Engineer: Which surface of the target, a toxin, does this antibody Fv cover?

Target: MEVRASARKHGINDDAMLHAYRNALRYVELEYHGEVQLLVIGPDQTGRLLELVIPADEPPRIIHANVLRPKFYDYLR

Starting Fv: VH: QVQLVQSGAEVKKPGASVKVSCKASGYTSKFLLIHWVRQAPGQGLEWMGYIILSLDTIKYNEKFKGKATMTSDTSASTAYMELSSLRSDDTAVYYCAREIPGGSNYLAYWGQGTTVTVSS VL: DIVMTQSPSTLSASVGDRVTITCKASQSIGSLLAWYQQKPGKAPKLLISDASTLQSGVPSRFSGSGSGTEFTLTISSLQPDDFATYFCQQGLEEELTFGQGTKLEIK

In silico complex, binder last:
């Protein structure tokens, strides 16, 4: 899994992103302008929940990562 | 290409209500998040909140709780904002907007705006 | 509640001038700042994301810089199409806040 520079803008390190990806609790498929993106929710190594955005097209890559924001909490239920 | 088309201008008297609509066209998704932003004449931009249509998740700016009520029709890809007990200082342009793709909260796509005028 | 403060409130300039608009955040926001342009009767247009990333179709005479609490928007050679109001927005918190705006007027 490639980590793009845009994914680091919120200060989440690559190991934390990869851990959250491998241990994901939720996958939400989003479509935007005919492009599909995957919102992935999972914990980092400390159990802190992260949100990741991964485009559906090749190559697989993380383009966004942040601590899970309240607007996505309902996806956990 | 996504377009946000808002309902037309409204003229109201104090004490009335108004309901503004915002229809997203050209795309359907499990996730459609619509922000509402107001702009009083000659003033800056004020964020009012957002609604997630598929989840009925709503976040209000505290300033507008009790004034604004956000609702939606997910099957029509339409968000609504109702303003109650209108006063002259509710006169503004009301925009709906969507975030830039990729998880950021910057507003890349805007409706044309709905002018609400409250006058006696 | 991150307060965004712009300066100046109004700026008069001539075509060809270099202009700079400043935005200050009440606390550090890293590089998480956007700039918008708004013309009369139109919705705002996103110009710059993440302090310095130009959006597609935005002329290269626009540039953004800064981090932490202080940010600038620069137009290197002002064109007639650039007379508008400019807003900054913090991108850190989900509760969006905007600067009060800077009106750029033709001299």
């Amino acid at each position: 899994m490639e980590v793009r520079a845009s994914a680091r803008k919120h200060g989440i390190n690559d190991d934390a992103m990869l851990h959250a990806y491998r241990n994901a609790l939720r996958y939400v498929e989003l479509e935007y302008h005919g492009e599909v993106q995957l919102l992935v929710i999972g914990p980092d190594q400390t159990g802190r929940l992260l949100e990741l955005v991964i485009p559906a097209d090749e190559p697989p890559r993380i383009i966004h990562a942040n601590v899970l924001r309240p607007k996505f909490y309902d996806y956990l239920r | 290409q996504v377009q946000l088309v808002q309902s037309g201008a409204e003229v109201k008297k104090p004490g009335a209500s108004v309901k503004v609509s915002c229809k997203a066209s050209g795309y359907t998704s499990k996730f459609l998040l619509i922000h509402w932003v107001r702009q009083a004449p000659g003033q800056g931009l004020e964020w009012m909140g957002y609604i997630i249509l598929s989840l009925d998740t709503i976040k209000y700016n505290e300033k507008f709780k009790g004034k604004a009520t956000m609702t939606s029709d997910t099957s029509a890809s339409t968000a609504y904002m109702e303003l109650s007990s209108l006063r002259s200082d509710d006169t503004a342009v009301y925009y709906c907007a969507r975030e830039i793709p990729g998880g950021s909260n910057y507003l890349a796509y805007w409706g044309q705006g709905t002018t609400v005028t409250v006058s006696s | 509640d991150i307060v965004m403060t712009q300066s100046p409130s109004t700026l008069s300039a001539s075509v060809g001038d270099r202009v700079t608009i400043t935005c200050k955040a009440s606390q550090s926001i890293g590089s998480l700042l956007a700039w918008y342009q708004q013309k009369p009767g139109k919705a705002p247009k996103l110009l710059i994301s993440d302090a310095s990333t130009l959006q597609s179709g935005v002329p290269s005479r626009f540039s953004g810089s800064g981090s932490g609490t202080e940010f600038t928007l620069t137009i290197s050679s002002l064109q007639p199409d650039d007379f508008a109001t400019y807003f900054c927005q913090q991108g850190l918190e989900e509760e969006l806040t905007f600067g009060q705006g800077t009106k750029l007027e033709i001299k």

Analyst: It covers a strand carrying Leu30 and Tyr32, a helical stretch from Pro70 to Tyr75 with Arg69 beside it, and a patch at Lys9 and His10. Antibody residues are marked HC or LC and numbered sequentially along each chain; unmarked residues belong to the toxin. All structures and binding changes come from a computational model's assessment of each interface, not from measurement.

Engineer: What does HC isoleucine 52 to leucine do?

Analyst: The isoleucine rests against Lys71. The substitution is predicted to improve binding greatly, so this mutant becomes the template, the design that further substitutions build on. The leucine lies against Tyr75, while HC Thr57 and LC Glu94 pack against Lys71. Moving the side chain's branch outward probably suits the aromatic ring.

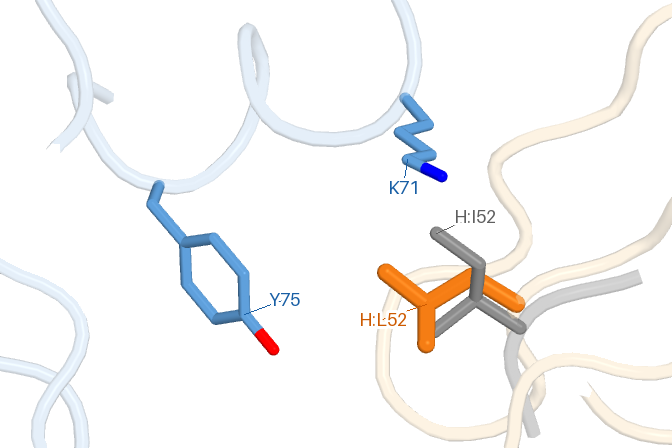
HC isoleucine 52 to leucine beside Lys71 and Tyr75, with the old side chain gray, the new one orange and toxin residues blue. In every panel, a dashed line is a polar contact in that particular model; the text counts only contacts that most of the models share.

Engineer: And LC leucine 32 to isoleucine?

Analyst: That leucine contacts Lys9 and His10. The change is predicted to impair binding severely. Isoleucine keeps both neighbors, but HC Leu52 leaves Tyr75, and HC Thr57 and LC Glu94 lose contacts with Lys71. The cost seems to lie in a shift elsewhere in this template's interface.

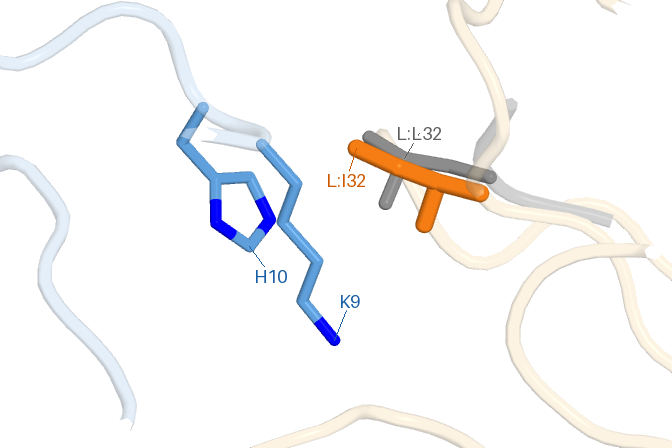
LC leucine 32 to isoleucine, with Lys9 and His10.

Engineer: What about HC arginine 98 to aspartate with LC aspartate 50 to threonine?

Analyst: HC Arg98 grazes Glu31 and Tyr32, and LC Asp50 forms a salt bridge with Lys9. Together the substitutions are predicted to impair binding greatly, and no reliable placement emerges. Losing the bridge or putting an acid near Glu31 could be responsible, but the two cannot be separated.

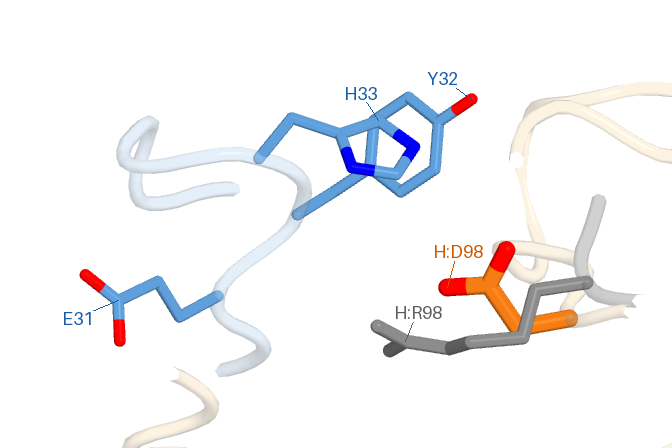
HC arginine 98 to aspartate, near Glu31, Tyr32 and His33.

Engineer: HC serine 29 to lysine, plus LC glutamate 94 to tyrosine?

Analyst: The serine brushes Glu31. The glutamate lies against Pro70 and Lys71 and hydrogen-bonds to the latter's backbone. Predicted binding is heavily impaired. The antibody sits differently, with HC Lys29 on Glu29 and LC Tyr94 along Ala24 to Tyr27. A lost hold on the helix may contribute, though neither substitution is isolated.

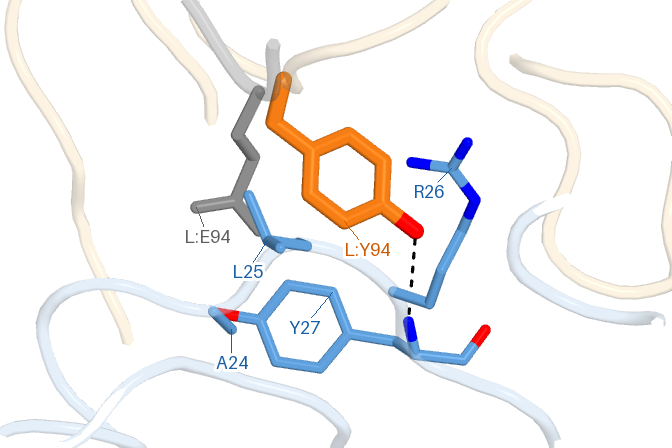
LC glutamate 94 to tyrosine near Ala24 to Tyr27, with the old binder laid onto the new pose.

Engineer: Suppose LC glutamate 94 and LC glutamate 95 both go to proline.

Analyst: The first holds Pro70 and Lys71, while the second has no stable contact. This pair is predicted to impair binding. In an altered pose, LC Pro94 only skims Ala24 and Leu25, and LC Pro95 finds no partner. Prolines remove the charges and restrict the loop, either of which might matter.

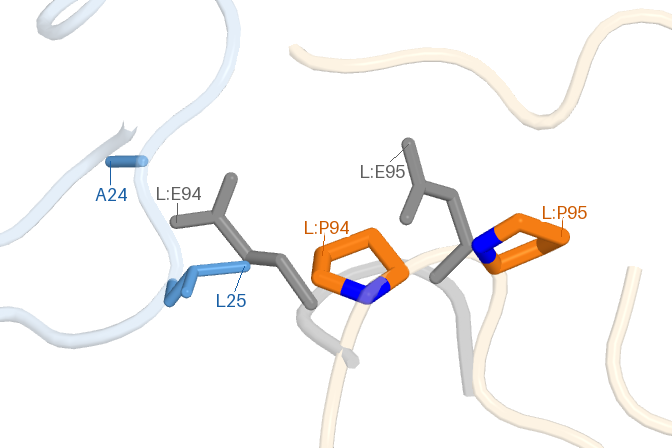
LC glutamates 94 and 95 to proline near Ala24 and Leu25, with the old binder laid onto the new pose.

Engineer: How does HC serine 104 to aspartate fare?

Analyst: The serine lightly touches Lys9 and His64. Aspartate is predicted to impair binding sharply, although it bridges to Lys9 and hydrogen-bonds to His10. Contacts rearrange elsewhere, with HC Phe31 leaving Tyr32 and HC Ile100 meeting it, but they do not clearly explain the loss.

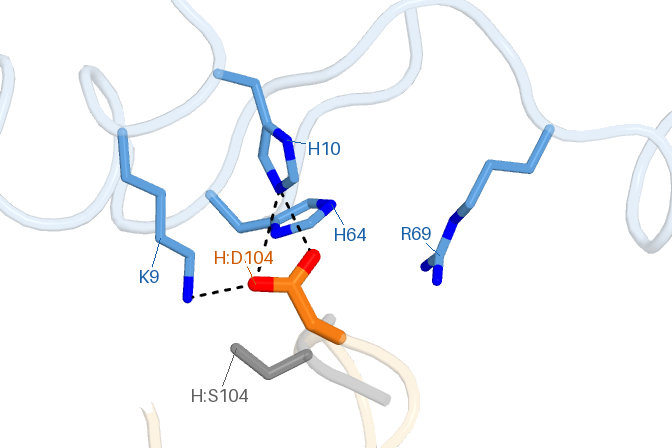
HC serine 104 to aspartate, among Lys9, His10, His64 and Arg69.

Engineer: And HC leucine 52 to tryptophan?

Analyst: The leucine leans on Tyr75. Replacing it is predicted to impair binding greatly, leaving the pose too uncertain to describe contacts. The large indole is probably too bulky for a site that distinguishes even leucine from isoleucine.

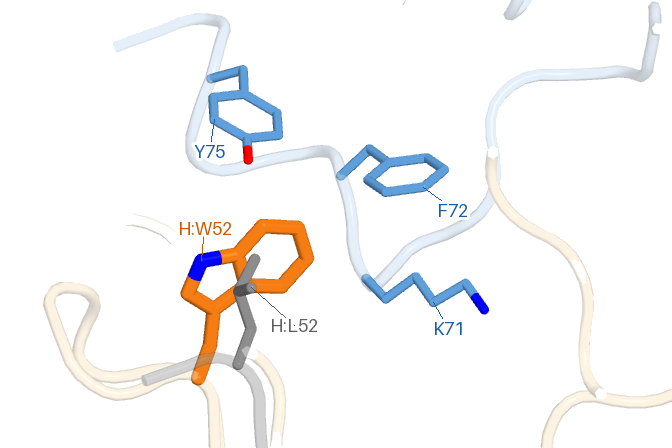
HC leucine 52 to tryptophan, with Lys71, Phe72 and Tyr75.

Engineer: What of HC proline 101 to tyrosine with LC glutamate 94 to proline?

Analyst: HC Pro101 sits against Tyr32, and LC Glu94 against Pro70 and Lys71. A large impairment of binding is predicted. The antibody moves, leaving HC Tyr101 without a lasting contact and LC Pro94 on Ala24 and Leu25. Strand and helix each lose a partner, so either substitution could be the cause.

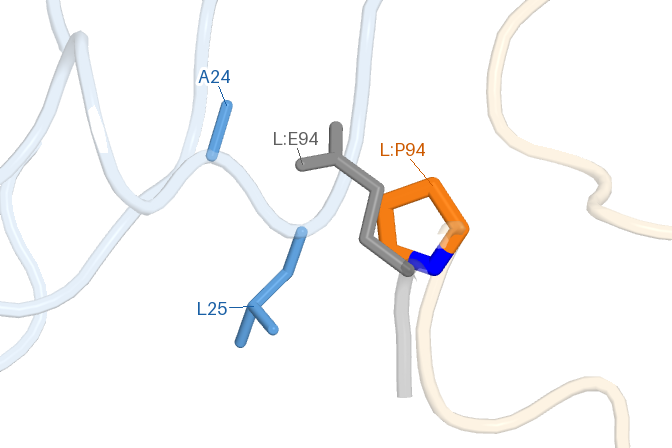
LC glutamate 94 to proline near Ala24 and Leu25, with the old binder laid onto the new pose.

Engineer: HC alanine 108 to aspartate?

Analyst: The alanine makes no consistent contact with the toxin. The substitution is predicted to improve binding, and this mutant becomes the template. The aspartate only grazes Tyr32, but HC Thr28 and HC Ser29 gain backbone hydrogen bonds with the strand at Glu29 and Glu31, while some contacts lapse, including HC Val2 with His33. The benefit is probably indirect, through how the loops settle.

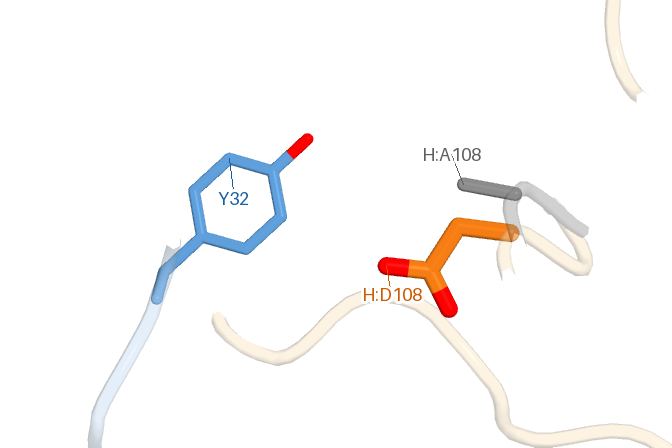
HC alanine 108 to aspartate, beside Tyr32.

Engineer: On that template, what about HC proline 101 to tyrosine with LC glutamate 94 to glutamine?

Analyst: Here the proline contacts Leu30 and Tyr32, and the glutamate spans Arg69 to Lys71. The combination is predicted to impair binding severely. The pose changes, putting HC Tyr101 on Glu29 and LC Gln94 on Tyr27. Glutamine keeps the size but not the charge, which may matter, though the bulky tyrosine could equally be responsible.

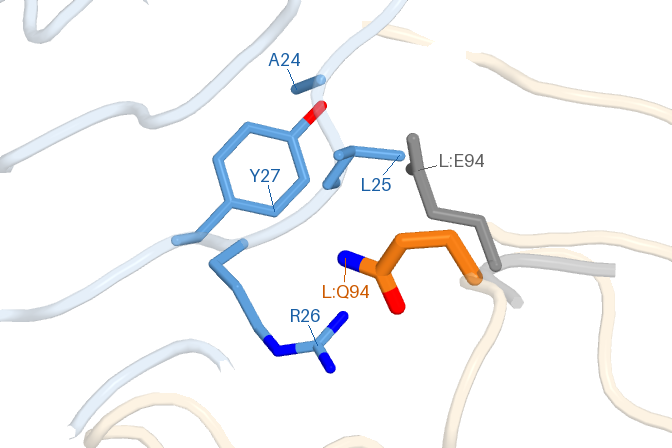
LC glutamate 94 to glutamine near Ala24 to Tyr27, with the old binder laid onto the new pose.

Engineer: And HC glutamate 99 to asparagine?

Analyst: The glutamate forms salt bridges with Arg69 and Lys71. This substitution alone is predicted to impair binding greatly. The shorter, neutral asparagine holds no steady partner and the antibody repositions, suggesting that those bridges anchor the pose.

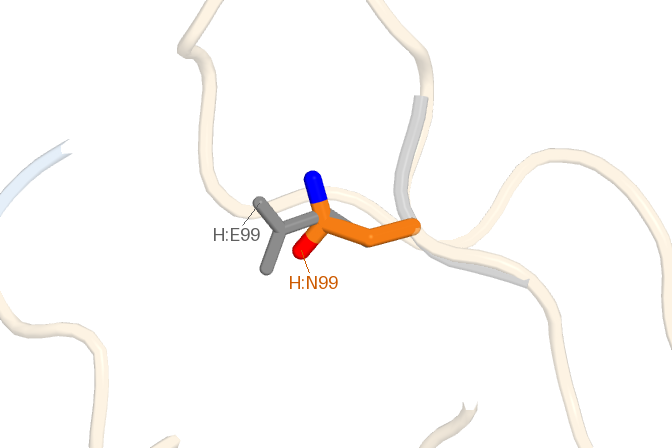
HC glutamate 99 to asparagine, with the old binder laid onto the new pose and no toxin residue close enough to draw.

Engineer: What happens with HC threonine 28 to tyrosine?

Analyst: The threonine hydrogen-bonds to Glu31 through both backbone and side chain. Modelled binding is strongly impaired. Tyrosine keeps the backbone bond but trades the other for packing, and HC Tyr109 meets His33. The short hydroxyl side chain likely fits this strand better.

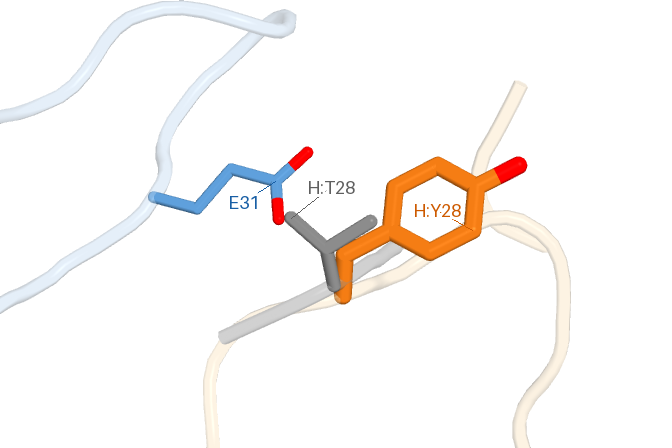
HC threonine 28 to tyrosine, beside Glu31.

Engineer: HC asparagine 105 to glutamine?

Analyst: The asparagine hydrogen-bonds to Arg69 and Lys71. Lengthening it is predicted to impair binding. Glutamine keeps both bonds and presses against Arg69, but HC Glu99 loses its bridge to that arginine. The longer side chain may intrude on that pairing.

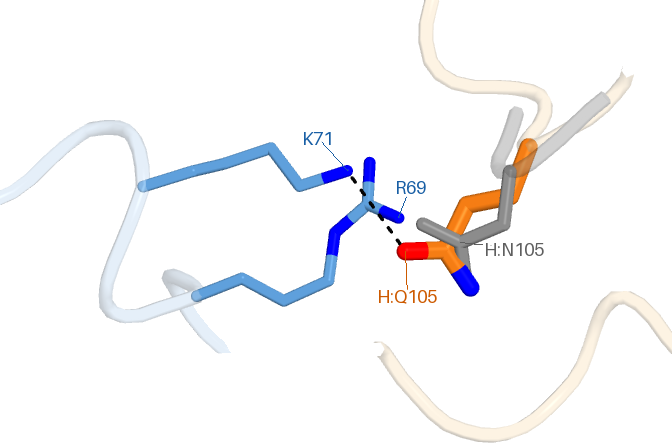
HC asparagine 105 to glutamine, with Arg69 and Lys71.

Engineer: How about HC leucine 33 to isoleucine with LC leucine 32 to isoleucine?

Analyst: HC Leu33 touches Lys71, and LC Leu32 touches Lys9 and His10. The pair is predicted to improve binding, and both enter the template. HC Ile33 meets Phe72, LC Ile32 keeps the same neighbors, and HC Thr57 loses its hydrogen bond to Asp74. Hydrophobic packing on Phe72 may help, but the HC substitution never appears alone, and the LC one fares badly on a different template, so the credit stays with the pair.

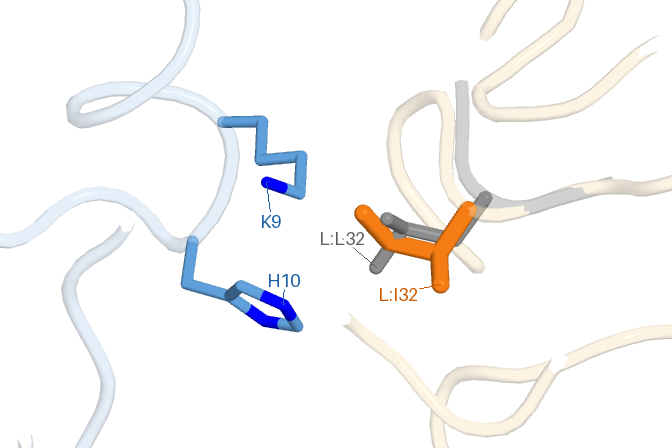
LC leucine 32 to isoleucine, beside Lys9 and His10.

Engineer: And HC asparagine 105 to aspartate?

Analyst: The asparagine still bonds to Arg69 and Lys71. Adding the charge is predicted to impair binding. Aspartate bridges to both, but HC Glu99 loses its bridge to Arg69, and LC Glu94 its bridge to Lys71. The new acid seems to compete for partners already taken.

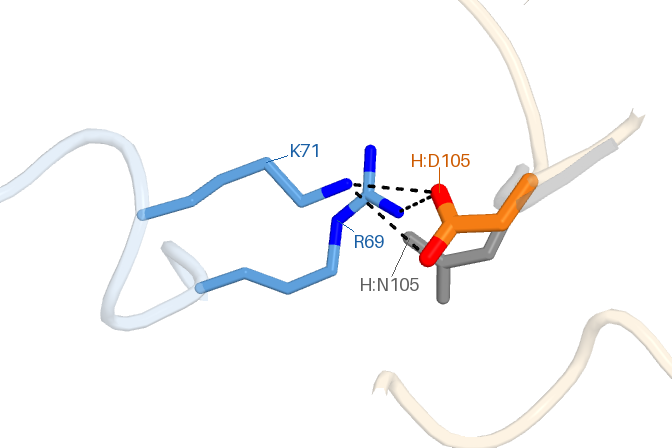
HC asparagine 105 to aspartate, with Arg69 and Lys71.

Engineer: Which mutant ranks highest overall?

Analyst: The one combining HC isoleucine 52 to leucine, HC alanine 108 to aspartate, HC leucine 33 to isoleucine and LC leucine 32 to isoleucine. Together these are predicted to improve binding greatly over the start, with a confidently modelled interface.

Its sequence: VH: QVQLVQSGAEVKKPGASVKVSCKASGYTSKFLIIHWVRQAPGQGLEWMGYILLSLDTIKYNEKFKGKATMTSDTSASTAYMELSSLRSDDTAVYYCAREIPGGSNYLDYWGQGTTVTVSS VL: DIVMTQSPSTLSASVGDRVTITCKASQSIGSILAWYQQKPGKAPKLLISDASTLQSGVPSRFSGSGSGTEFTLTISSLQPDDFATYFCQQGLEEELTFGQGTKLEIK

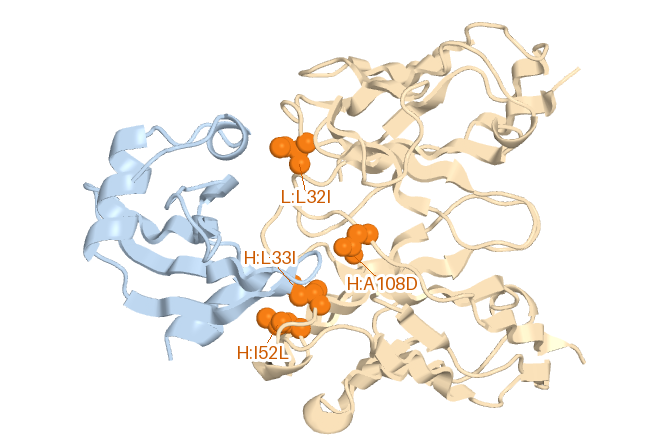
The whole final complex, with the toxin pale blue, the antibody pale orange and side chains that differ from the start as orange spheres.

Engineer: So what does this toxin want from a binder?

Analyst: Around Arg69 and Lys71, the predictions favor acidic HC Glu99 beside small, neutral HC Asn105. They also favor keeping LC Glu94, since every mutant lacking it changes pose, though each carries a second substitution. Phe72 and Tyr75 suit medium aliphatic side chains, as in HC Ile33 and HC Leu52. The strand takes hydrogen bonds from small HC Thr28 and HC Ser29 and packing from HC Phe31 and HC Pro101, with HC Asp108 apparently helping indirectly. At Lys9, the favored design pairs acidic LC Asp50 with aliphatic LC Ile32.

The predictions disfavor bulky aromatics at HC 28 and HC 52, a longer amide at HC 105, and extra acids at HC 104 or HC 105, even when those form new salt bridges.